# Mutations in a minibinder against a dehydrogenase

The target is a dehydrogenase, or possibly one domain of it.

Target sequence: MSTDPRVALSVLISCLEEHLSAVAANRGARDASVSAAFLAVADSYEEYEDALYESYAEFLPLTVADEDDDDDPYDPDGLNDGGGN

Starting binder sequence: SSYLEAQIAALEEEIATLIEKYDYLDTLIKIISNLIYDLEIIDGGDPETQATIARLESLKADSKDLREDVKDDIIDAKEELAAVEAAYAAENN

The predicted pose of the binder on its target:
């Protein structure tokens, strides 16, 4: 009984879309729906990784995005005035 | 004054909320990048895989746009907090 990685991926993409929609709808105020949507992303990503590993482990370096995501120098934690600066 | 103290507390909570959302978007973008990378490795020219990559690239771009909006909100809130903190410090000197 193996999980099909394509099915797991489809679920994960749906969770990512829901999370983005939740942040867009609650940009300035409410956290509960955003946090719930993020947990759904984390859970579905774990399921995706497990399915991918089971199906393709010997063909893929599966662990880390190299990512191009960010040359943005912004660090919200480092700029947080509440940090006692 | 208790008014300025309440403003400070409200702004601090708003900033913390916005930072959490920024961090969630940052994680989302990294996950999407991982998915695109995985699909590009296993892509044999299949049209469905290419369509999925395009969908993920669009989702990544939308996520980056929203992250930029949240970043602007954080910057605005921090500027307002600094102004209120300066007013409060002046009252208590």
């Amino acid at each position: 009984m193996s999980t099909d990685p394509r099915v797991a991926l489809s679920v994960l993409i749906s969770c990512l879309e829901e999370h983005l929609s939740a942040v867009a709808a609650n940009r300035g105020a409410r956290d509960a729906s955003v946090s719930a949507a993020f947990l759904a992303v984390a859970d579905s990503y774990e399921e995706y990784e497990d399915a991918l590993y089971e199906s393709y482990a010997e063909f893929l370096p599966l662990t880390v995005a190299d990512e191009d995501d960010d040359d943005d120098p912004y660090d919200p934690d480092g700029l947080n005035d509440g940090g006692g600066n | 004054s208790s008014y300025l103290e309440a403003q400070i507390a409200a702004l601090e909570e708003e900033i913390a909320t916005l930072i959490e959302k920024y961090d969630y978007l940052d994680t989302l973008i990294k996950i999407i990048s991982n998915l695109i990378y995985d699909l590009e490795i296993i892509d044999g020219g299949d049209p469905e895989t290419q369509a999925t990559i395009a969908r993920l690239e669009s989702l990544k771009a939308d996520s980056k746009d929203l992250r930029e909006d949240v970043k602007d909100d954080i910057i605005d809130a921090k500027e307002e907090l600094a102004a209120v903190e300066a007013a409060y410090a002046a009252e208590n000197n």

All structures and binding effects here are model predictions, and experiments might show otherwise.

## E20H

Grafting E20H onto the starting binder loosens its predicted grip on the target. E20, in the binder's first helix, lies near the like-charged target D31, whereas histidine only grazes target R30. Removing a repulsion would ordinarily help, so the contacts do not explain the loss.

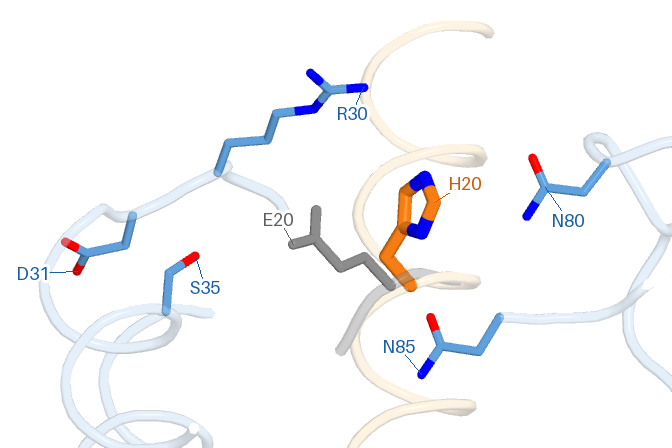
E20H near target R30 and D31, with the old side chain gray, the new one orange and target residues blue. Here and below, any dashes link polar atoms that lie close in one sampled model; the text goes by what most predictions agree on, which may be fewer bonds.

## A82K

Variant A82K shows essentially no change in computed affinity. Alanine, in the second helix, has no stable target contact, while lysine forms a salt bridge with target D81. An exposed charge pair may gain little over contact with water. The starting binder remains the current lead.

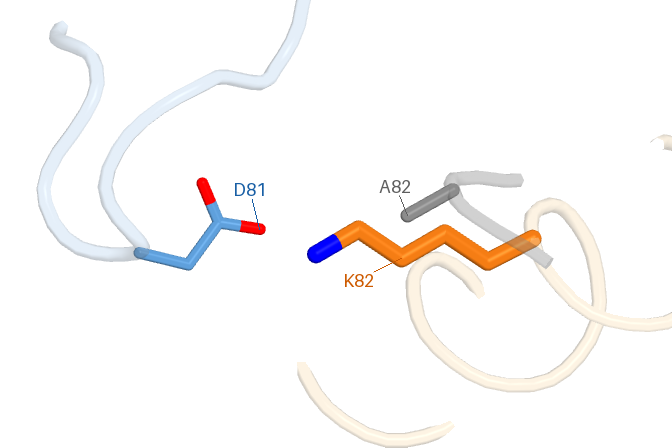
A82K beside target D81.

## K71L

K71L has no clear effect on predicted binding. Lysine and leucine both rest against target Y74 from the second helix, although binder Y22 loses its contact with that ring. The lysine's charge appears dispensable.

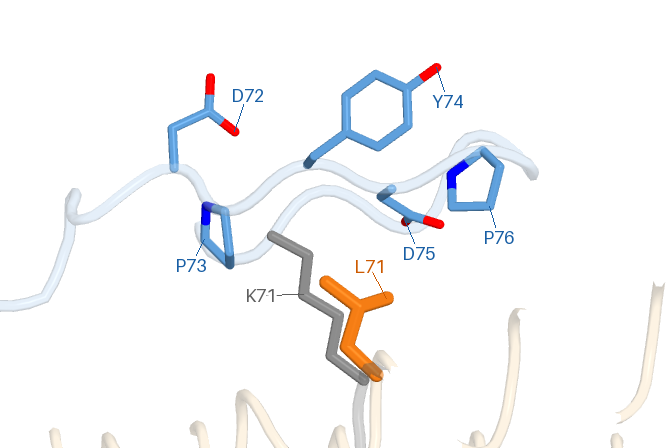
K71L with target Y74 and its neighbors.

## I41N

Modeled next is I41N, which appears to leave binding unaffected. Neither side chain holds a steady target contact from this spot late in the first helix, which probably explains the tolerance for a polar replacement.

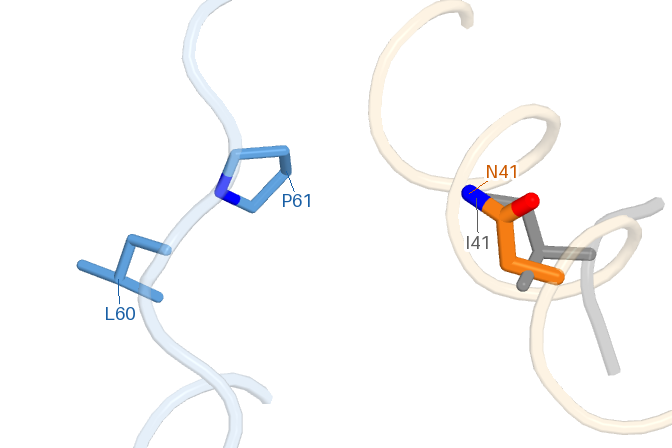
I41N near target L60 and P61.

## D38Y

Should D38Y be made, recognition of the target is expected to continue largely unaltered. D38, in the first helix, hydrogen-bonds to target Y48 and touches target L52. Tyrosine gives up the bond but keeps L52 and reaches target L60 and P61, as binder L35 and N34 now also do, respectively. The added contacts may offset the lost bond.

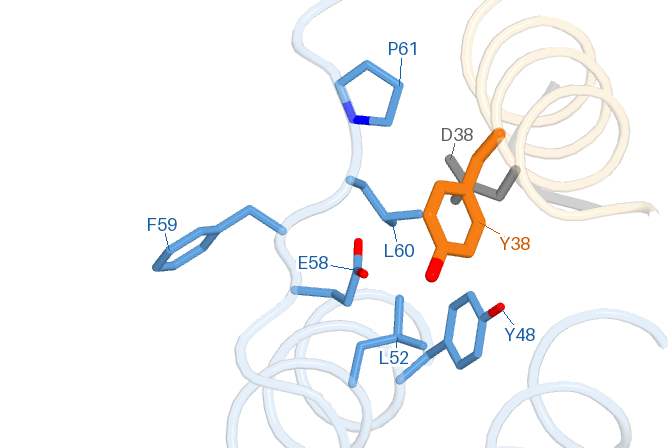
D38Y among target Y48, L52, L60 and P61.

## K78Y

Grafting K78Y onto the current lead leaves its modeled grip about the same. The second-helix lysine hydrogen-bonds to the backbone of target P76, while tyrosine finds no lasting partner. Binder K71 also leaves target Y74, suggesting that these loop contacts contribute little.

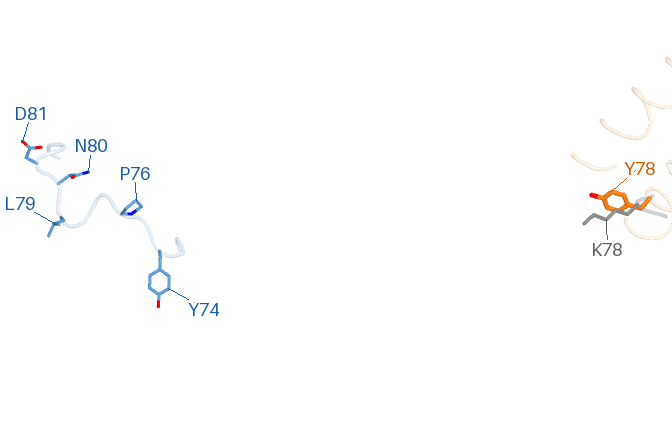
K78Y near target Y74, P76 and L79.

## K21I

Variant K21I incurs a loss in predicted affinity. From the first helix, K21 hydrogen-bonds to the backbone of target N26, forms a salt bridge with target D31 and lies against target V34. Isoleucine replaces all of this with packing against target R27. Its side chain cannot donate a hydrogen bond, a likely handicap beside this loop's backbone.

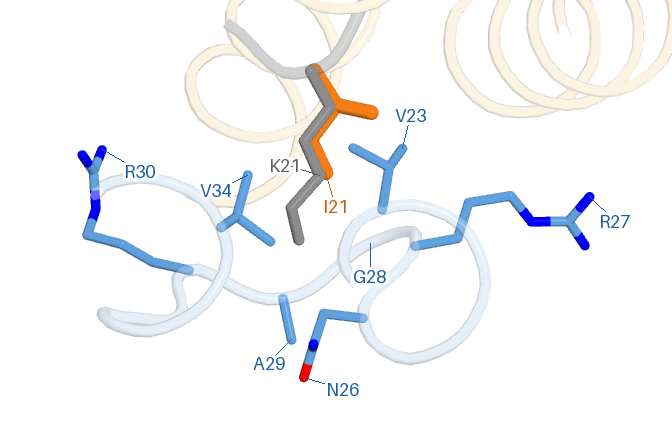
K21I beside the target loop from N26 to R30.

## E68F

E68F is neutral in the predictions. Neither glutamate nor phenylalanine engages the target consistently from this second-helix position, so the aromatic ring apparently has no surface to cover.

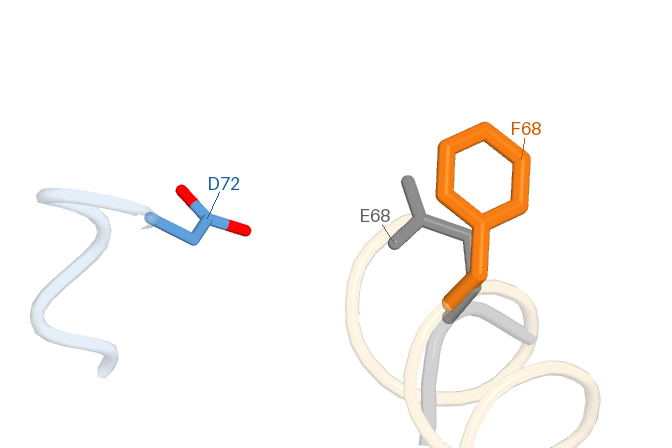
E68F near target D72.

## L66K

The model of L66K indicates impaired binding. L66, in the second helix, covers target L20, V23 and A24. Lysine retains L20 and A24 but loses V23. Reduced packing and a charge on a nonpolar patch plausibly account for the decline.

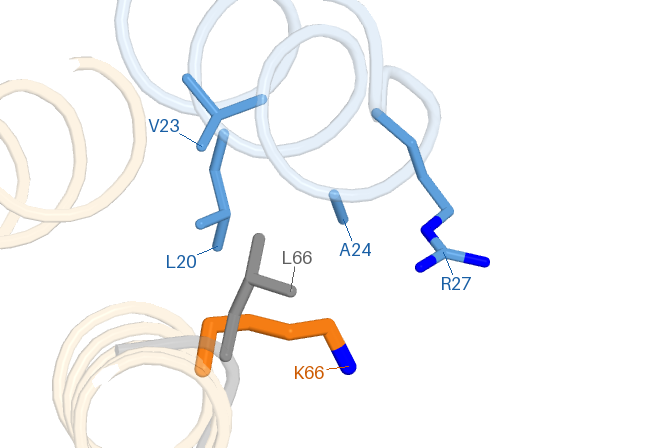
L66K against target L20, V23 and A24.

## D62V

If D62V is introduced, recognition is predicted to deteriorate. The second-helix aspartate only brushes target L20, and valine makes no steady contact. Nearby, binder L59 loses its packing against target L16. That loss, or valine's weak preference for helices, may be responsible, but the local contacts leave the cause uncertain.

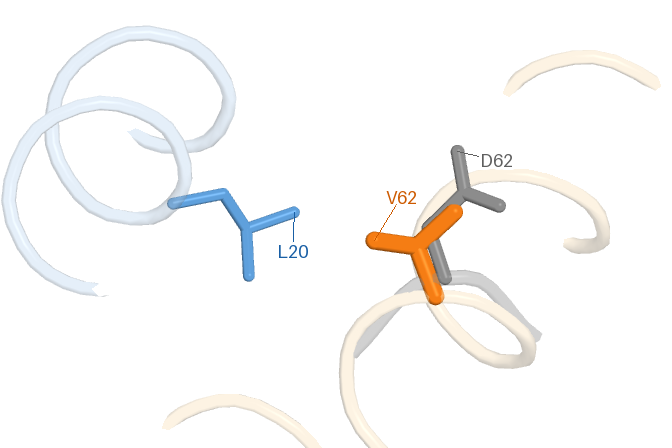
D62V near target L20.

## D38M

Grafting D38M onto the current lead sharply loosens its predicted grip. Methionine keeps the contact with target L52 but loses the hydrogen bond to target Y48. Unlike tyrosine at this position, it gains nothing in return. The comparison suggests that the bond matters unless other contacts replace it.

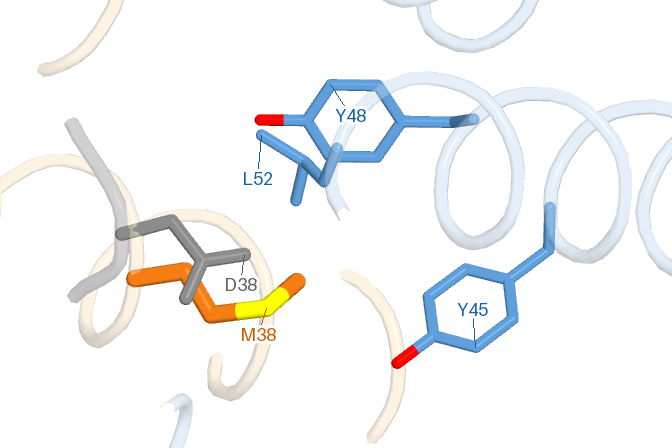
D38M with target Y45, Y48 and L52.

## K21Q

Variant K21Q shows a large gain in computed affinity and becomes the current lead. Glutamine gives up the contacts with target D31 and V34, keeps the hydrogen bond to the backbone of target N26, and adds one to that of G28. It also packs against target V23, which binder L25 releases, while binder E14 and L18 settle against target G28.

An amide can both donate and accept hydrogen bonds, which suits an exposed loop backbone. Since isoleucine and glutamine both lose the salt bridge, backbone bonding is the likelier reason for their opposite outcomes.

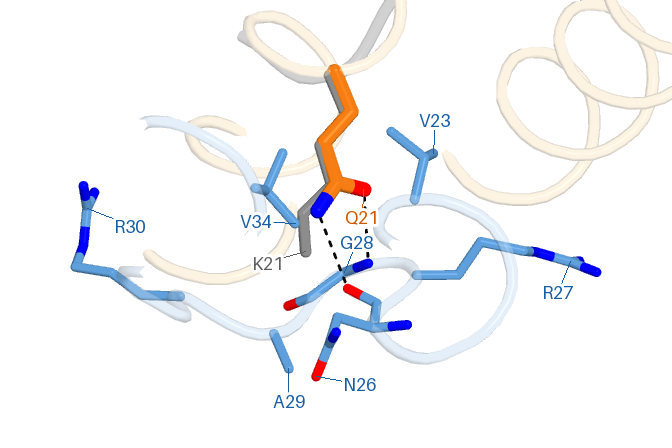
K21Q with target V23, N26 and G28.

## Y24L

Y24L has little predicted effect relative to the K21Q lead. Tyrosine, in the first helix, contacts target V34 and F38, while leucine contacts target H19 and F38. Binder T27 and L28 lose some packing, and binder L59 gains target L20. Contacts seem to be redistributed without net benefit, and Y24 stays.

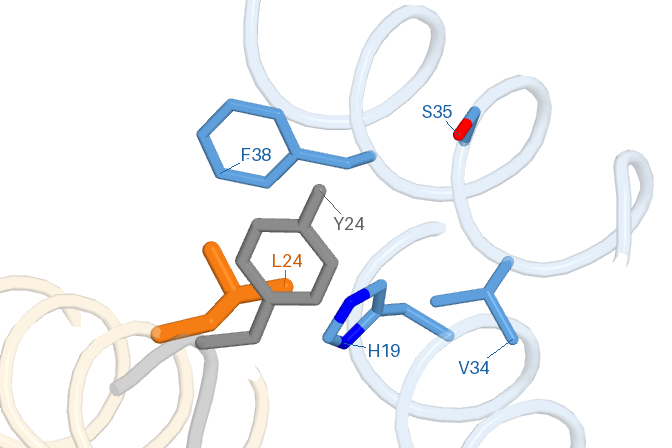
Y24L among target H19, V34 and F38.

## L81Q

As modeled, L81Q appears to leave binding unaffected. This second-helix position has no steady target contact with either side chain, consistent with indifference to its polarity.

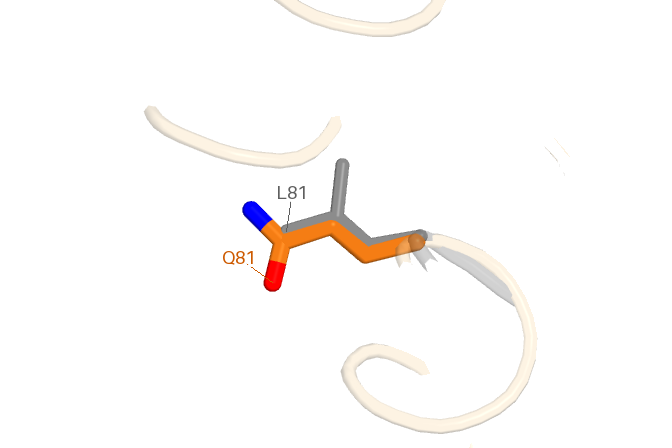
L81Q, with the old binder laid onto the new pose and no target residue close enough to draw.

## R67H

With R67H, recognition is expected to remain much as before. The second-helix arginine lightly touches target D70, and histidine has no stable partner. The pose shifts, separating binder I19 and Y22 from target P76, and Y22 from target Y74. This again suggests that the loop contributes little.

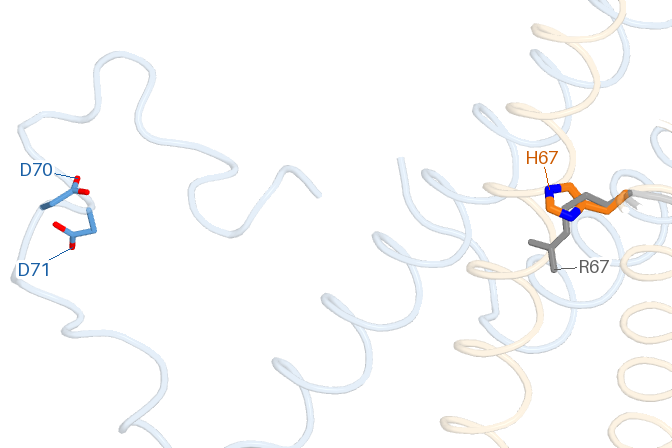
R67H near target D70 and D71.

## L28D

Grafting L28D onto the current lead improves its predicted grip, and the mutation is kept. L28, in the first helix, packs against target L16, H19, F38 and V41. Aspartate retains L16, gives up F38 and V41, and hydrogen-bonds to H19. Binder T17 also gains a hydrogen bond to target R30. Charge is usually costly among nonpolar residues, but pairing with the histidine may outweigh that cost and the lost packing.

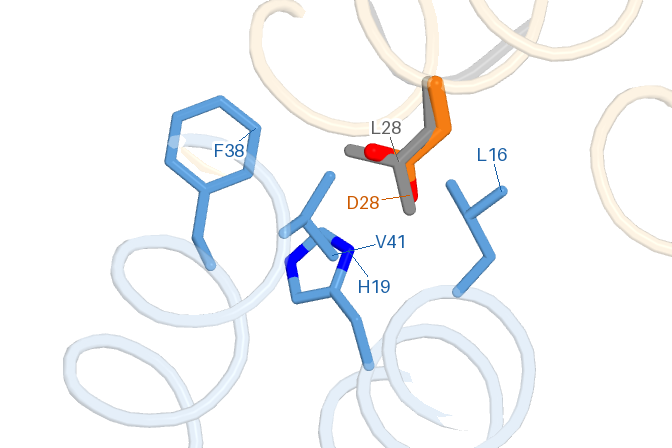
L28D among target L16, H19, F38 and V41.

## The final design and the target's preferences

The best design carries K21Q+L28D. Its predicted binding is far better than the starting binder's, and its interface is modeled with confidence.

Final binder sequence: SSYLEAQIAALEEEIATLIEQYDYLDTDIKIISNLIYDLEIIDGGDPETQATIARLESLKADSKDLREDVKDDIIDAKEELAAVEAAYAAENN

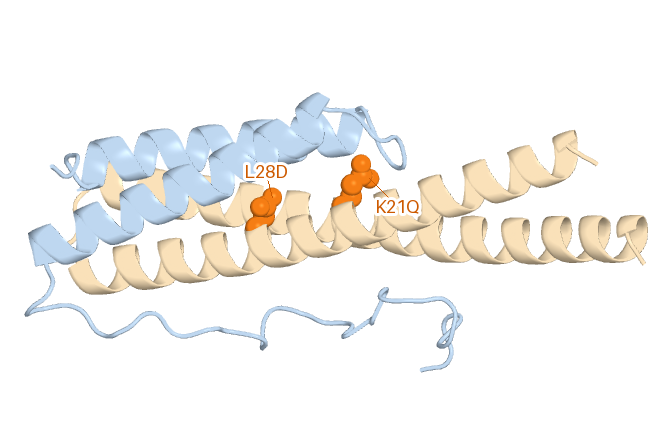
The final complex, with the target pale blue, the binder pale orange and the mutated side chains as orange spheres.

The predictions favor a nonpolar core with precisely placed polar groups. Binder I31, I32, L35, L39, L56 and L59 together cover target L9, L12, I13, L16, Y45 and Y48. Binder N34 hydrogen-bonds to target Y45, R55 pairs with target E17, and D69 and D73 pair with target R27. None of these binder positions is mutated here, so their roles rest on the modeled structure alone.

Among the tested binder positions, the predictions favor glutamine at 21 for the backbone of target N26 and G28, aspartate at 28 for target H19, and leucine at 66 for target L20, V23 and A24. Position 38 suits aspartate bonded to target Y48, or a tyrosine that makes compensating contacts. Position 24 accepts tyrosine or leucine against target F38.

The predictions disfavor methionine at 38 most strongly, along with isoleucine at 21, lysine at 66, valine at 62 and histidine at 20. The mutations tried at binder positions 41, 67, 68, 71, 78, 81 and 82 offer no clear computed benefit, even when they add a salt bridge.